The starting design is a 65-residue helical minibinder set against a glyoxalase from Actinomycetes.

Target sequence: MVSEGIGALFLETHNWGKAARFFQALGYEIEFETDHQSGQLRSKVGPPVFIAEIPEDRTPGMQLVLRIADAEAAEQQLKDLGLEGPFEPTHFGTMMTTLRDPDGRVWGLQAPLSGHTSEQA

Starting design: SAKYRRRFQSRGYDPELIEYLLIGVEHFDKMSATILEMIYLVLKPRLGPQVDSAFDDLIAVVEAR

Predicted starting complex, target first:
Amino acid sequence: MVSEGIGALFLETHNWGKAARFFQALGYEIEFETDHQSGQLRSKVGPPVFIAEIPEDRTPGMQLVLRIADAEAAEQQLKDLGLEGPFEPTHFGTMMTTLRDPDGRVWGLQAPLSGHTSEQA
Amino acid sequence: SAKYRRRFQSRGYDPELIEYLLIGVEHFDKMSATILEMIYLVLKPRLGPQVDSAFDDLIAVVEAR
């Protein structure tokens, strides 16, 4: 098994308040709201959703991240599927890369550090 | 806060990037690390290598508090 499922969602919107109310009607709760027309929402089950307002001249999109059990195994199994580079360390003690799907969407792939414990700040 | 905004502005970061850095500074303890990584992924193709510097700066600011 390469993926362990979706680990987080980042949603763009043109209206933070309307987007937040939409998710609240579906049973999400606001974990916190920022002073920057954005916030993080969470349901009882599943990953957190961060929602942020973007300028009107860009179409709102969505960014997803898949949790990956093992970066090295994934690099071998996914190399021919549009992996955009090797897994590299992040600022947060994980390994990350991107994968382009058949329709051109870019997915984040996040894995634990190989053979190392994640550092905490 | 106004001092962190001035700091990031003095570094020449894109205004939109600065807003996300401020979100990170203000909500680092509550915000999912995965979400911050996703913001990095969304911004890097559009804004280029300044995003790497900005996230290093964010971590430095957070760790100094």

The binder's helices 2 and 3 lie across the target's strands, covering F10, F32, F50 and V65. Helix 2 also runs past the target loop bearing H36, while helix 4 meets another at H91 and F92. All structures and outcomes here are computed, not measured. Each mutant is compared with the parent, the best design so far.

## Mutant 1: R5W

The binder's R5, in helix 1, only grazes the target's H36. The change to tryptophan seems to do nothing for predicted binding. The large ring finds no lasting partner, probably because it sits too far out on the rim.

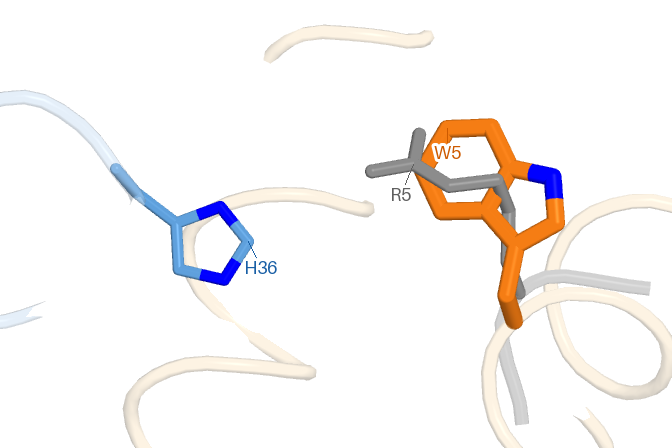
R5W near the target's H36, with the old side chain gray, the new one orange and target residues blue. These views use one predicted model apiece and draw its polar contacts as dashes; some don't hold up in repeat predictions, and the text doesn't count them.

## Mutant 2: D52L

The binder's D52, in helix 4, brushes the target's H91. The leucine mutant probably binds more loosely than the parent, by the prediction. L52 rests against H91 and makes a backbone hydrogen bond to it, but the binder's L22 and E26 lose their hold on the target's H36. The local gain may be outweighed by that distant loss.

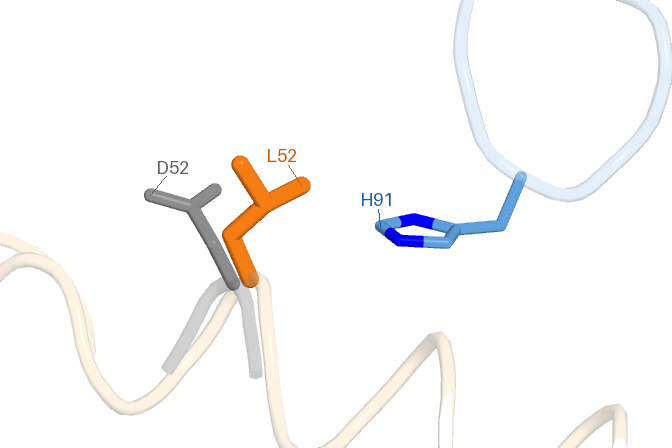
D52L beside the target's H91.

## Mutant 3: R46V

The binder's R46, in helix 3, lies near the target's R58, another positive charge. With valine here, predicted binding is weaker than the parent's. The complex cannot be placed reliably, so there are no contacts to interpret. Removing an apparent repulsion need not help, and valine's poor fit to helices may contribute.

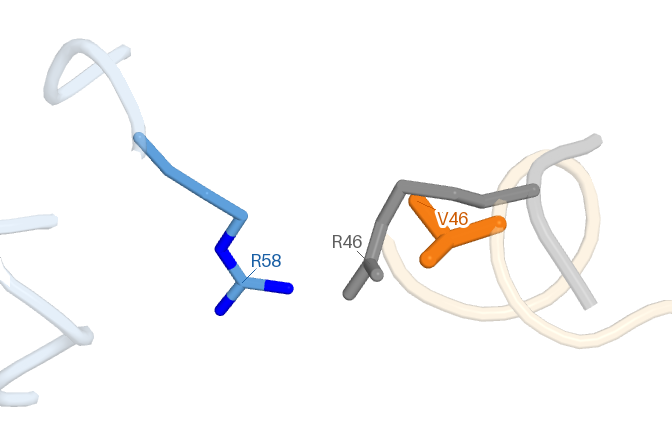
R46V with the target's R58.

## Mutant 4: H27N

The binder's H27, in helix 2, leans against the target's F32 and T34. Asparagine raises predicted affinity, and this mutant becomes the parent. N27 keeps the same partners, so the contacts do not explain the gain. A smaller polar side chain may simply sit more comfortably there.

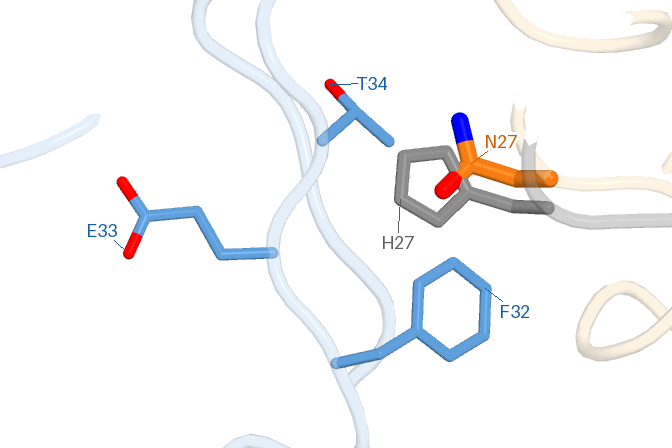
H27N beside the target's F32, E33 and T34.

## Mutant 5: K30W

The binder's K30, at the end of helix 2, lies against the target's F32. The computed outcome for tryptophan is strongly negative. W30 still touches F32, and the binder's R46 leaves the target's R58 for a salt bridge with E12. Neither explains so large a loss, though a rigid ring may fit worse than a flexible lysine.

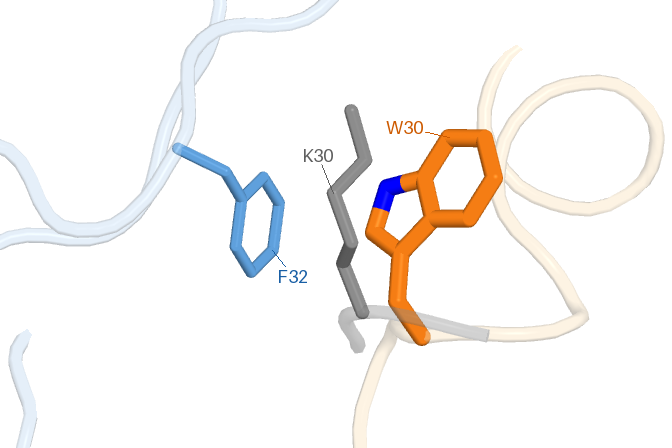
K30W against the target's F32.

## Mutant 6: F28V

The binder's F28, in helix 2, touches the target's F92. Swapping it for valine seems to leave predicted binding unchanged. V28 no longer holds a steady contact, which suggests that the ring is dispensable, perhaps because helices 3 and 4 also surround F92.

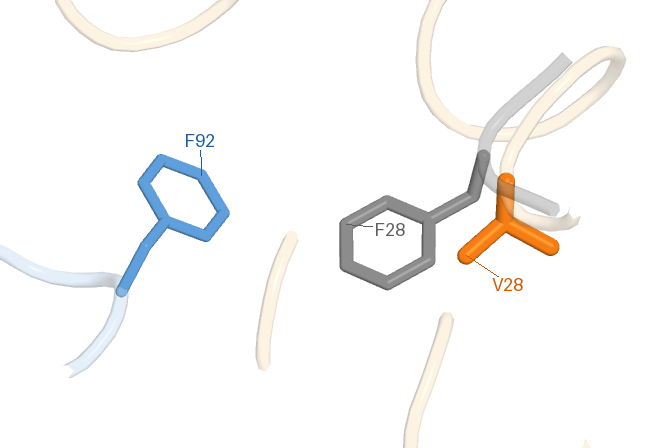
F28V near the target's F92.

## Mutant 7: E26P

The binder's E26, in helix 2, rests on and hydrogen-bonds to the target's H36, close to the like-charged D35. The proline mutant is predicted to bind far more loosely. P26 loses these contacts, and the binder's N27 comes away from the target's T34. Proline lacks a backbone amide hydrogen, so it probably distorts the helix as well.

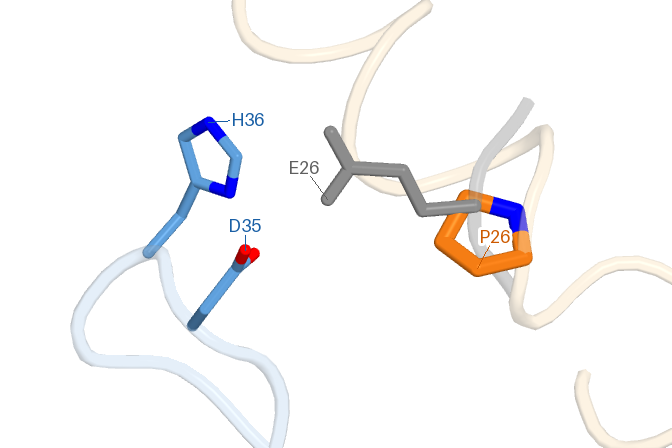
E26P near the target's D35 and H36.

## Mutant 8: D56E

The binder's D56, in helix 4, hydrogen-bonds to the target's H91. With glutamate, modelled binding is on par with the parent's. The longer acid only skims H91, so this hydrogen bond appears to contribute little.

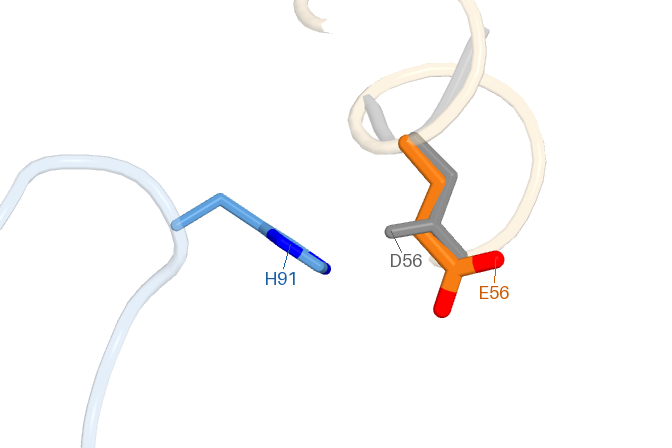
D56E beside the target's H91.

## Mutant 9: E37I

The binder's E37, in helix 3, hydrogen-bonds to the target's T90, T94 and Q110 and lies against F92 and M96. Predicted affinity stays flat with isoleucine. I37 gives up the hydrogen bonds but remains snug against T90, F92, M96 and Q110, while the binder's Y20 and R46 gain polar contacts with the target's E12. These gains, or no longer having to bury a charge, may offset the loss.

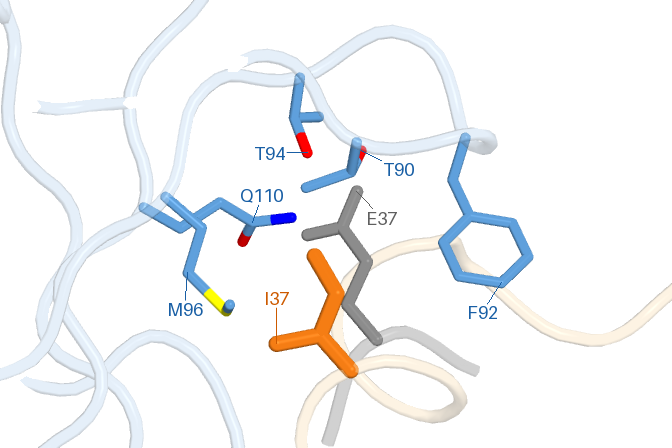
E37I among the target's T90, F92, T94, M96 and Q110.

## Mutant 10: M31D

The binder's M31, in the loop between helices 2 and 3, nestles against the target's F32 and F50. The computed result for aspartate is a large drop in binding. No trustworthy arrangement of the complex emerges. A short, charged side chain probably suits this aromatic patch poorly, shedding water without finding a polar partner.

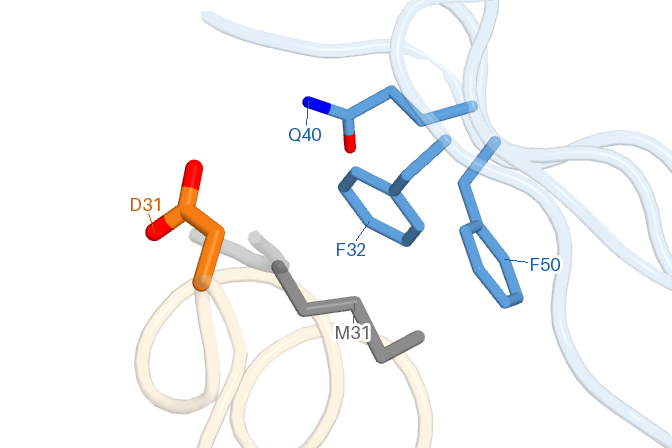
M31D near the target's F32, Q40 and F50.

## Mutant 11: R5E

This mutation reverses the charge of the binder's R5, which makes glancing contact with the target's H36. It seems to have no effect on predicted binding. E5, like the tryptophan before it, engages nothing steadily, so charge appears unimportant here.

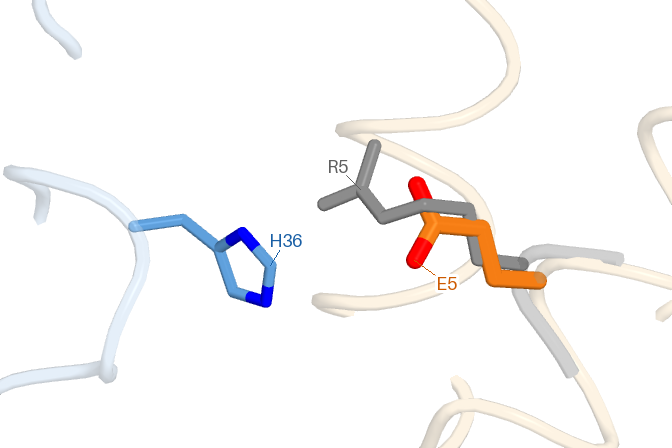
R5E near the target's H36.

## Mutant 12: E37Q

Glutamine replaces the binder's E37, the acid bonded to the target's T90, T94 and Q110. In the prediction, it is probably indistinguishable from the parent. Q37 keeps hydrogen bonds to T94 and Q110, but loses the one to T90 and the contact with F92. As with isoleucine, the site appears to tolerate losing the charge.

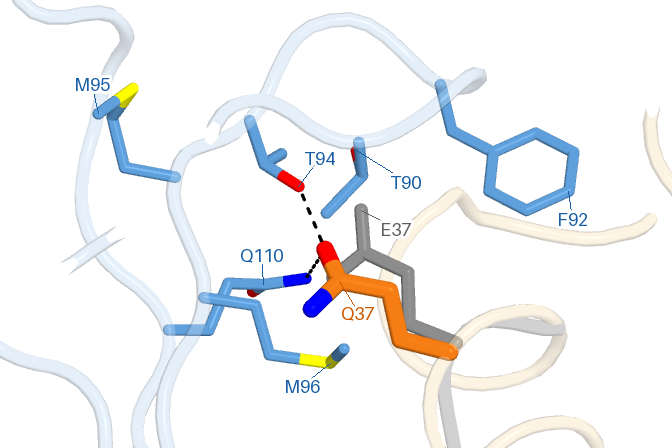
Q37 of the E37Q mutant among the target's T90, F92, T94, M96 and Q110.

## Mutant 13: E37D

Aspartate shortens the binder's E37 by one carbon at the same site, amid the target's T90, T94 and Q110. Predicted binding is stronger, and this mutant becomes the parent. D37 retains the hydrogen bonds to all of these, and the binder's L41 now reaches the target's T98. Since isoleucine and glutamine make no difference, the advantage may lie in keeping those bonds at a shorter reach, letting helix 3 settle better.

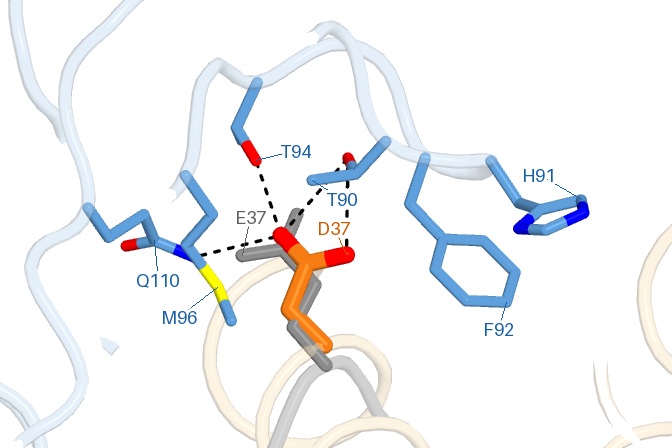
E37D among the target's T90, F92, T94, M96 and Q110.

## Mutant 14: E26D

The same shortening is applied to the binder's E26, which hydrogen-bonds to the target's H36 near D35. Predicted affinity goes down. D26 keeps both the bond and the like-charged neighbour, but the binder's L41 loses the target's T98. Local contacts do not explain this. Aspartate favors helices less than glutamate, so, like proline but more mildly, it may unsettle helix 2.

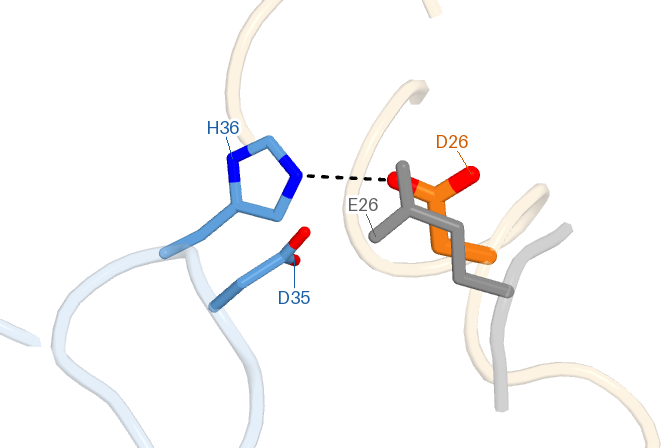
E26D beside the target's D35 and H36.

## Mutant 15: M38A

The binder's M38, in helix 3, spreads over the target's A8, L9, F10, Q63 and V65. The computed outcome for alanine is positive, and this mutant becomes the parent. A38 touches only Q63, but the binder's T34 gains the target's G7 and A8, and its Y20 hydrogen-bonds to the target's E12. Methionine may have been propping the helix away from the sheet, so a well-connected side chain can still be too big.

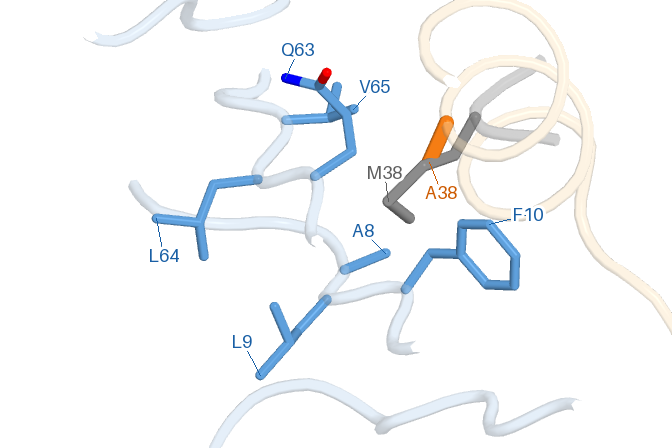
M38A over the target's A8, L9, F10, Q63 and V65.

## Mutant 16: R5M

Methionine replaces the binder's R5, still just within reach of the target's H36. The change seems to do nothing to modelled binding. M5 makes no persistent contact, like the other replacements at this peripheral position.

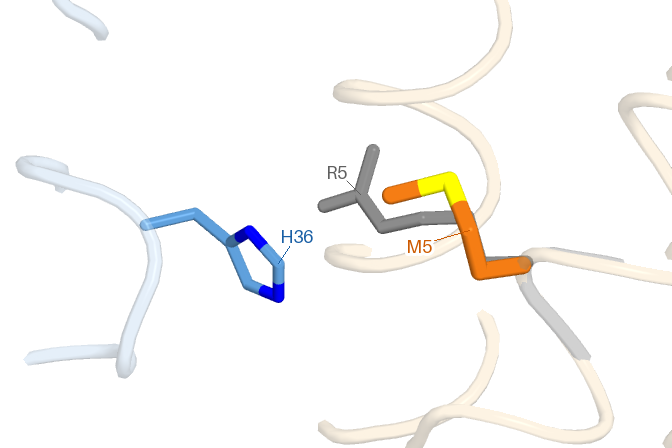
R5M near the target's H36.

## What this target wants

The best design carries H27N, E37D and M38A, and is predicted to bind far better than the start, with a confidently modelled interface.

Final design: SAKYRRRFQSRGYDPELIEYLLIGVENFDKMSATILDAIYLVLKPRLGPQVDSAFDDLIAVVEAR

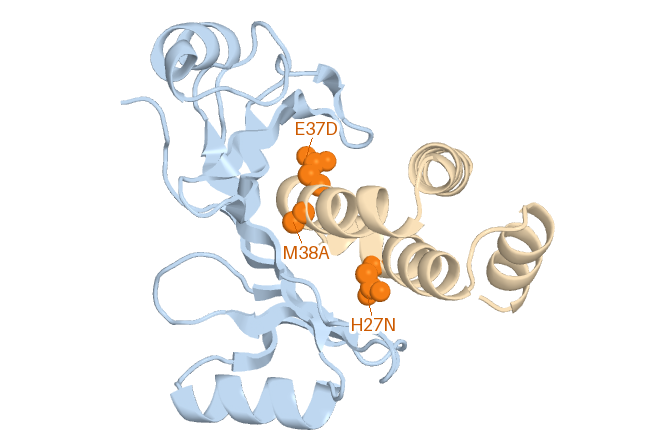
The final complex, with the target pale blue, the binder pale orange and the side chains changed from the start as orange spheres.

The predictions favor compact side chains at key points of contact: asparagine at binder position 27 by the target's T34, aspartate at 37 bonding to T90, T94 and Q110, and alanine at 38 against the sheet. Around these, the binder's Y20, I23, I35, I39 and V42 cover the target's F10 and F50, though they were not varied.

The predictions also favor keeping the binder's hydrophobic M31 against the target's F32 and F50, flexible K30 beside F32, and helix-friendly E26 at H36. The binder's R46 and D52 are worth retaining too, and end up paired with the target's E12 and H91, respectively. Binder positions 5, 28 and 56 tolerate the changes tried. Avoid proline or aspartate at 26, tryptophan at 30, an acid at 31, valine at 46 and leucine at 52.